Q: We start with a DUF433 domain-containing protein from Nostocales and a nanobody binder, each numbered sequentially along its chain.

Target: MATATNIGTLVTCSPDINNGRPVITGTKTSVSRVVVLYKQGANAEEIARRISHLNLAQVYAALAYYHVNRHQIETELAQAEAEYWNLAELHSQKDKNTDE

Starting nanobody: QVQLQESGGGLVQAGGSLRLSCAASGRTSGLKVMGWFRKAPGKEREFVAAINLKGDKTYYADSVKGRFAFSRDNAKNTVYLQMNSLKPEDTAVYYCVAAYYAFTLLTNYDDVAYWGQGTQVTVSS

Computed backbone of the complex, before any changes:
């Protein structure tokens, strides 16, 4: 008897992995990374080519997870963007102080 | 799609200056950040500088702070990197980049949406 893969097992949320943020099971690749490429205009086949350790099923599972959990993933992306600009602001203040 | 065209590279003596330009064309709406990476022979690509396209806030790698200045003209589709006090270790191919998510420049540059073809900067001693 062939055993079908439960698609839900392709994404893992664990507090010990990626600070509890969802990853593709068995990899270090976050769902949000796949979502970034998708929102930039890449389709699933293009994403699988760019992230070469992923297969197409893993990419589609990440995208399905995103569409079911859009608020969660959009919040993760917004937090990452805010963290980037906070770091840039700190570097700007540090450079200004150094120049004085 | 977005196309990035760099210019302004060349050969310069140590201590000298160059100004790189990057013109963005195509569907540029929605871009949040433009930046520069560089690749020296035998080294991985490294982040150099970025500019927020909405506030003109800038961000520099530690190795170039105080020497490089990033700016944008009022046409907003062209950015400049003024490189002063150049050192031989600044020798590299410089790539203009553009992205919809600024954090991609620091987390995984393979995810950056658009890359230019690169312009060679050579600093002789």
């Amino acid at each position: 008897m062939a055993t079908a893969t439960n698609i839900g097992t392709l994404v893992t949320c664990s507090p010990d992995i990626n600070n509890g943020r969802p990853v593709i099971t068995g990899t270090k690749t976050s769902v949000s990374r796949v979502v970034v490429l998708y929102k930039q205009g890449a389709n699933a086949e293009e994403i699988a080519r760019r992230i070469s350790h992923l297969n197409l099923a893993q990419v589609y599972a990440a995208l399905a997870y995103y569409h079911v959990n859009r608020h969660q993933i959009e919040t993760e992306l917004a937090q990452a963007e805010a963290e980037y600009w906070n770091l840039a602001e700190l570097h700007s203040q540090k450079d200004k102080n150094t120049d004085e | 799609q977005v196309q990035l065209q760099e210019s302004g590279g060349g050969l310069v003596q140590a201590g000298g200056s160059l100004r790189l330009s990057c013109a963005a064309s195509g569907r540029t709406s929605g871009l949040k950040v433009m930046g520069w990476f560089r690749k020296a022979p035998g080294k991985e690509r490294e982040f150099v500088a970025a500019i927020n396209l909405k506030g003109d806030k800038t961000y520099y790698a530690d190795s170039v702070k105080g020497r490089f200045a990033f700016s944008r003209d009022n046409a907003k589709n062209t950015v400049y990197l003024q490189m002063n006090s150049l050192k031989p270790e600044d020798t590299a191919v410089y790539y203009c980049v553009a992205a919809y998510y600024a954090f991609t420049l620091l987390t995984n540059y393979d995810d950056v949406a658009y890359w230019g073809q690169g312009t060679q900067v050579t600093v002789s001693s």

How does the design sit?

A: Mostly against helices. In the binder's CDR3 loop, A102 and F103 hydrogen-bond through their backbones to target E81, and D111 forms a salt bridge with target R33. In CDR2, N52 rests on target W85, Y59 lies along target Y84, L87, A88 and H91, and K57 pairs with target E89. All structures and outcomes here come from computational prediction, with nothing measured in an assay.

Q: Each step swaps binder residues in the incumbent, the best design so far. Do A102→Y and A113→S strengthen predicted binding?

A: No, it gets far weaker, with no reliable pose. A102 sits against target Y84 and W85, where a tyrosine may not fit, while A113 only grazes target Q40.

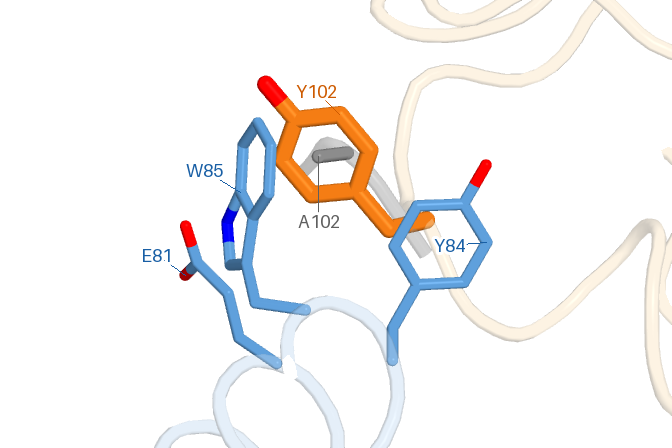
The A102→Y swap beside target E81, Y84 and W85, with the old side chain gray, the new one orange and target residues blue. Throughout, dashed lines are the polar contacts of just the one model drawn; some don't hold up in repeat predictions, and the text doesn't count them.

Q: What do N52→H, Y59→D, L105→Y and D111→E do to the modelled strength of the complex?

A: They weaken it, and the pose becomes uncertain. Aspartate lacks the ring that Y59 lays along the target helix, and the longer glutamate may misplace the charge facing target R33. Neither suspect is isolated.

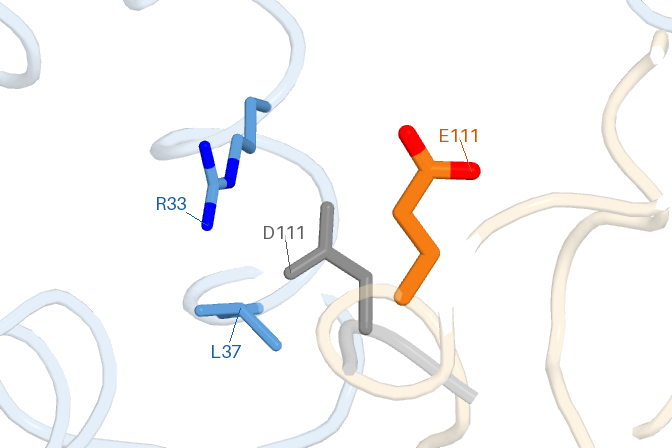
The D111→E swap with target R33 and L37.

Q: Do N52→D, K57→R, T104→L and Y114→A help or hurt?

A: They are predicted to help. D52 stays on target W85, and R57 joins it there, giving up the salt bridge to target E89. L104 packs against target V36, which threonine hardly reached, while position 114 remains out of steady contact. Better cover of hydrophobic surface may explain the gain. This becomes the incumbent.

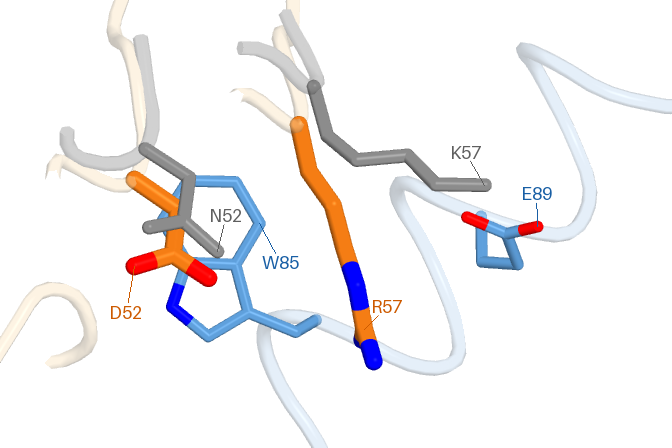
The K57→R and N52→D swaps with target W85 and E89.

Q: Is the variant with D52→N, R57→K, A102→P and F103→G a downgrade?

A: Yes, a large predicted downgrade, without a trustworthy pose. Besides the two reversions, proline removes the backbone NH at 102, next to target E81, and glycine removes the ring lying on target L77 and A80. Either could undermine the loop's grip.

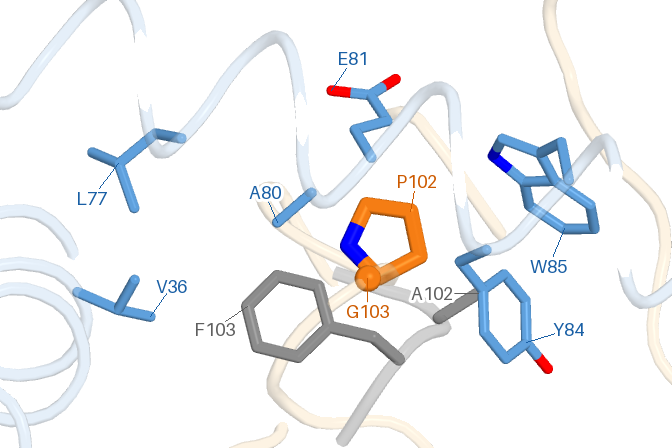
The A102→P and F103→G swaps with target V36, L77, A80, E81, Y84 and W85.

Q: Do R57→H and V112→L strengthen the modelled binding?

A: Yes, they strengthen it. H57 keeps target W85 and adds A88, and L112 makes a backbone hydrogen bond to target R50, which valine only brushed. Binder R27 also bonds to the backbone of target K39 and Q40, and binder D52 to target Y84. The credit cannot be divided, and both swaps carry forward.

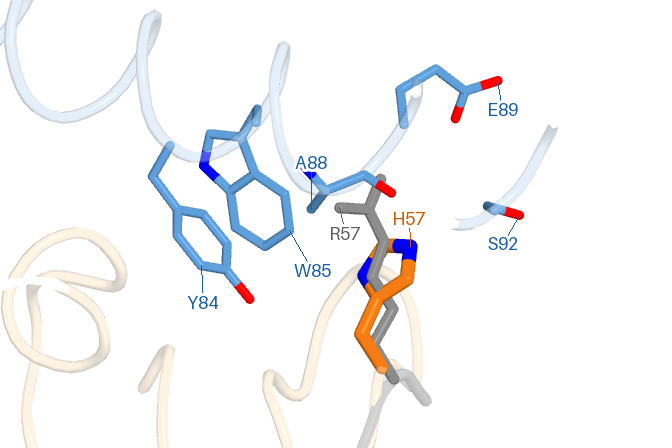
The R57→H swap with target Y84, W85, A88, E89 and S92, the old binder laid onto the new pose.

Q: What do K54→M, Y59→D, Y100→H and D111→F do to the complex?

A: They weaken it in the prediction. M54 loses lysine's contact with target W85, and D59 still hydrogen-bonds to target Y84 but no longer packs against it. H100 keeps its hold on target Q40. F111 reaches target I51 but cannot form the salt bridge to R33, which may be a poor trade.

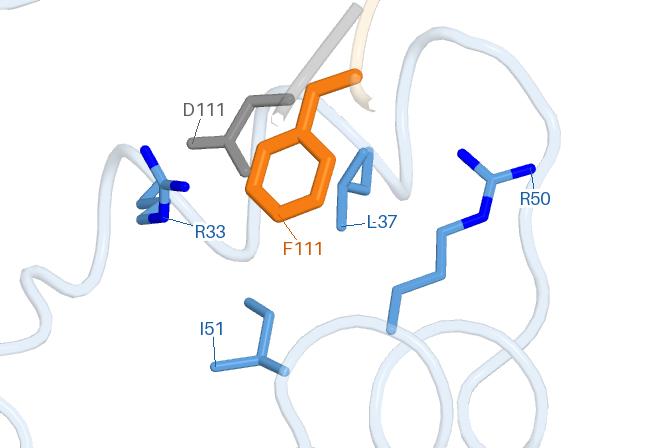
The D111→F swap with target R33, L37, R50 and I51.

Q: Do H57→K and F103→G help or hurt?

A: They hurt predicted binding badly, and the pose shifts. K57 leaves target W85 and A88 to pair with E89. Glycine abandons target V36, L77 and A80 and loses the backbone bond to E81, probably leaving a hydrophobic patch unfilled.

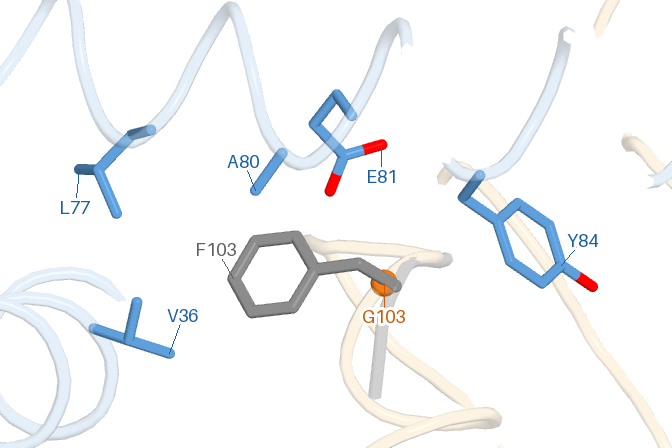
The F103→G swap with target V36, L77, A80, E81 and Y84.

Q: Should D52→E, H57→K and F103→M count as a downgrade?

A: Yes, a steep one by the computed result, again with a shifted pose. M103 keeps target A80 and E81 but misses V36 and L77, so a flexible chain may be no substitute for the ring. E52 loses target Y84, and K57 again turns to target E89.

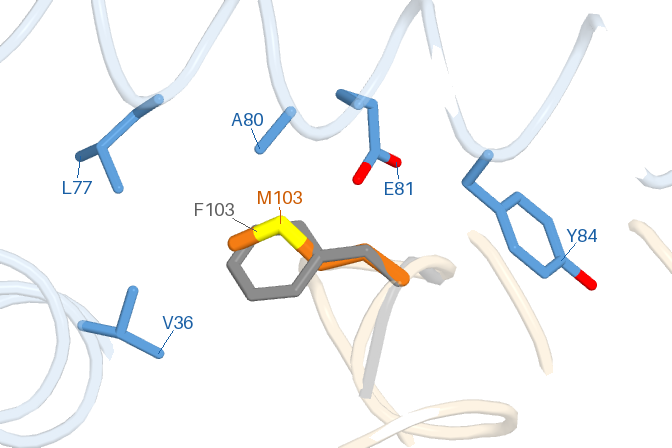
The F103→M swap with target V36, L77, A80, E81 and Y84.

Q: Do H57→R, L106→S and Y109→P strengthen binding?

A: Yes, it is predicted to be stronger. R57 keeps target W85 but loses A88, S106 mostly withdraws from target Y84, and position 109 has no steady contact before or after. Binder Y59 gains target A88 and a hydrogen bond to H91, while the new bonds from binder R27 and D52 disappear. The contacts do not clearly explain the gain, though proline might stiffen the loop. This is the new incumbent.

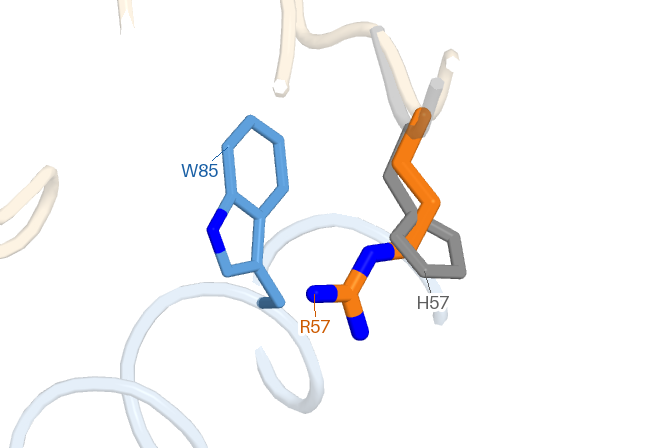
The H57→R swap with target W85, the old binder laid onto the new pose.

Q: What do A102→I and D111→V do to the predicted strength?

A: They weaken it greatly, leaving no dependable pose. Branched isoleucine may crowd target Y84 and W85, and valine has no charge to offer target R33.

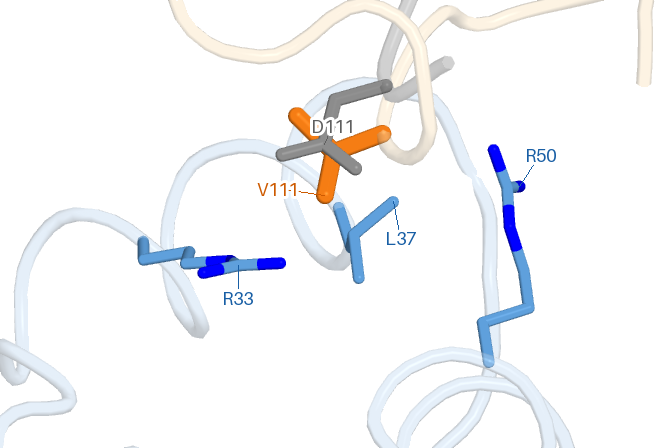
The D111→V swap with target R33, L37 and R50.

Q: Do D52→L, T58→N, L104→K and L105→Y help or hurt?

A: They hurt the modelled binding severely, and no convincing pose emerges. In the incumbent, D52 touches target W85 and T58 skims it, while L104 covers target V36 and L105 meets target Y84. A charge beside V36 is a plausible problem, but any of the swaps could contribute.

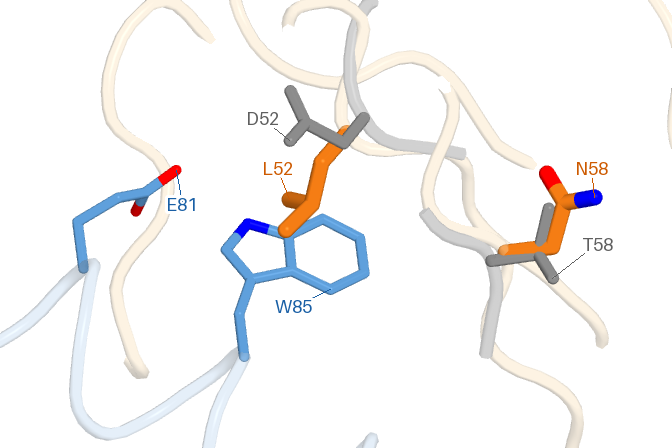
The D52→L and T58→N swaps with target E81 and W85, the variant laid onto the earlier design's pose.

Q: Is the variant with R57→W, Y59→G, A99→Y and L104→D a downgrade?

A: Yes, a major predicted downgrade, with its placement unresolved. Glycine removes the side chain touching target A88 and H91, and aspartate puts a charge where leucine meets target V36. The added bulk at 57, by target W85, and at 99, by target Q40, may also be hard to fit.

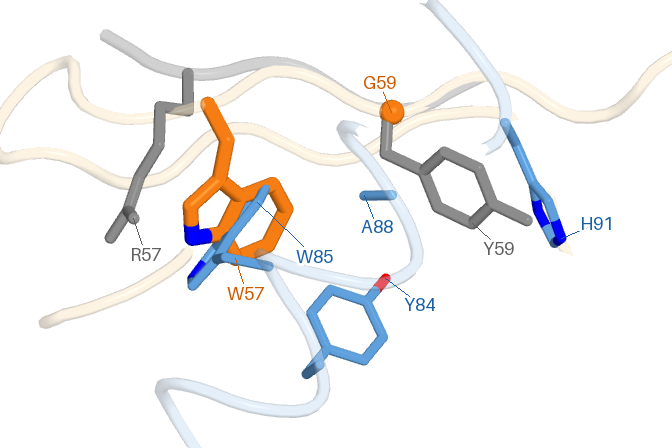
The R57→W and Y59→G swaps with target Y84, W85, A88 and H91, the variant laid onto the earlier design's pose.

Q: Do S106→G, P109→Y and A114→Y strengthen the expected binding?

A: No, it gets much weaker. G106 grazes target Y84 just as serine does, and the restored tyrosines actually add contacts, Y109 with target R33 and Y114 with target Q40. However, binder R57 leaves target W85 for E89, and binder Y59 loses its bond to target H91. A looser loop might be responsible, but the contacts alone do not explain so large a drop.

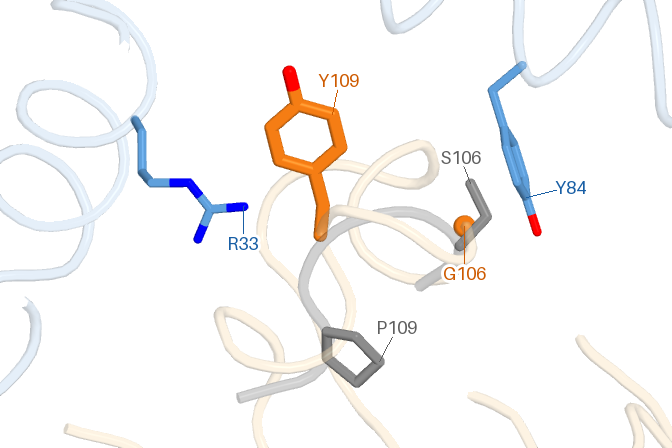
The S106→G and P109→Y swaps with target R33 and Y84.

Q: What do D52→N, R57→K, A102→P and P109→Y do to the complex?

A: They are predicted to weaken it. P102 still fits against target Y84 and W85 but loses the backbone hydrogen bond to E81, a likely cost. K57 trades target W85 for E89, N52 stays on W85, and Y109 finds no steady partner.

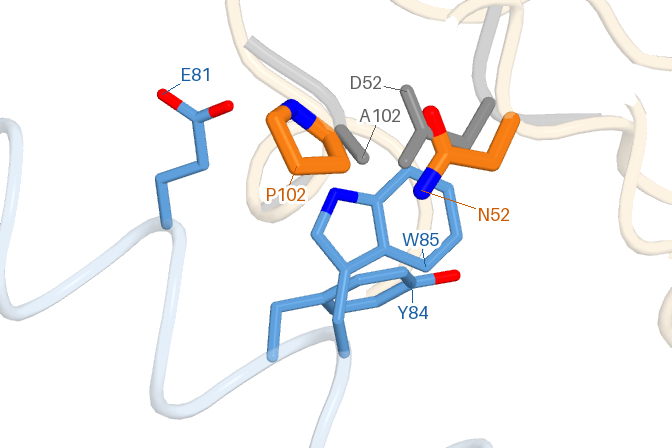
The A102→P and D52→N swaps with target E81, Y84 and W85.

Q: Do Y59→F and N108→L help or hurt?

A: Neither, as predicted binding stays about the same. F59 loses the hydrogen bond to target H91 but packs against Y84, A88 and H91, and L108 settles against target R33, which asparagine only skims. The ring at 59 seems to matter more than its hydroxyl. The incumbent stays.

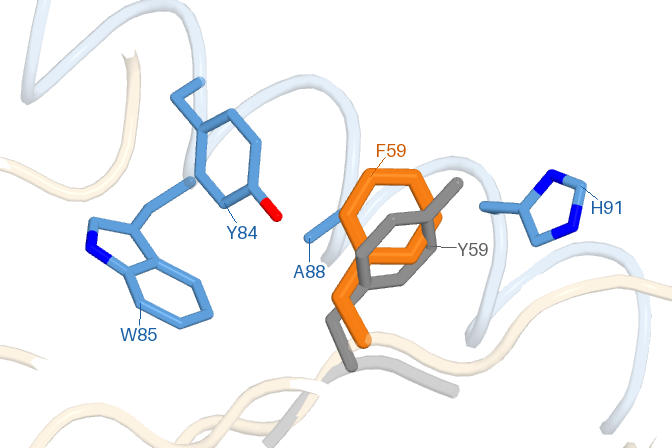
The Y59→F swap with target Y84, W85, A88 and H91.

Q: Are A50→M, T58→L and A113→L a downgrade?

A: Yes, a predicted downgrade. M50 packs against target Y84 and W85, which alanine hardly touches, L58 brushes target S92 instead of W85, and L113 stays on target Q40. Binder L105 loses target Y84 and binder Y59 loses its bond to target H91, so the extra bulk may displace useful neighbours.

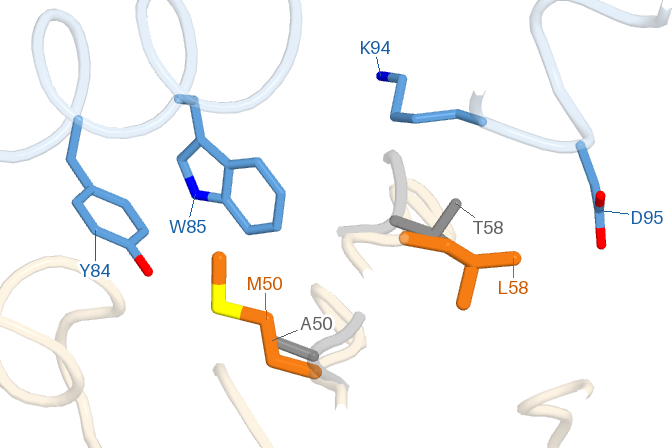
The A50→M and T58→L swaps with target Y84, W85, K94 and D95.

Q: Which design comes out best?

A: The one from step nine, carrying N52→D, K57→R, T104→L, L106→S, Y109→P, V112→L and Y114→A. Its predicted binding is far better than the start's, and its interface is modelled with confidence.

Final nanobody: QVQLQESGGGLVQAGGSLRLSCAASGRTSGLKVMGWFRKAPGKEREFVAAIDLKGDRTYYADSVKGRFAFSRDNAKNTVYLQMNSLKPEDTAVYYCVAAYYAFLLSTNPDDLAAWGQGTQVTVSS

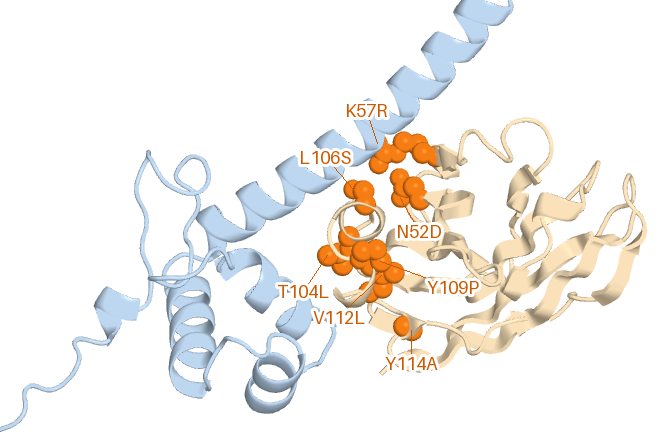
The whole final complex, with the target pale blue, the binder pale orange and side chains that differ from the start as orange spheres.

Q: What does this target want from a binder?

A: Swaps always come in groups, so each preference is an inference. In CDR3, the predictions favor a small alanine at 102 against target Y84 and W85 and a phenylalanine at 103 over target L77 and A80, both with backbone bonds to target E81. They favor leucine at 104 on target V36 and aspartate at 111 opposite target R33, with binder Y100 and Y101 around target K39 and Q40.

In CDR2, they favor aspartate at 52 and arginine or histidine at 57 on target W85, plus an aromatic ring at 59 along target A88 and H91.

They disfavor bulk or proline at 102, losing the ring at 59 or 103, charge at 104, replacing D111, and trading target W85 for a salt bridge to E89. Added contacts alone do not ensure stronger predicted binding.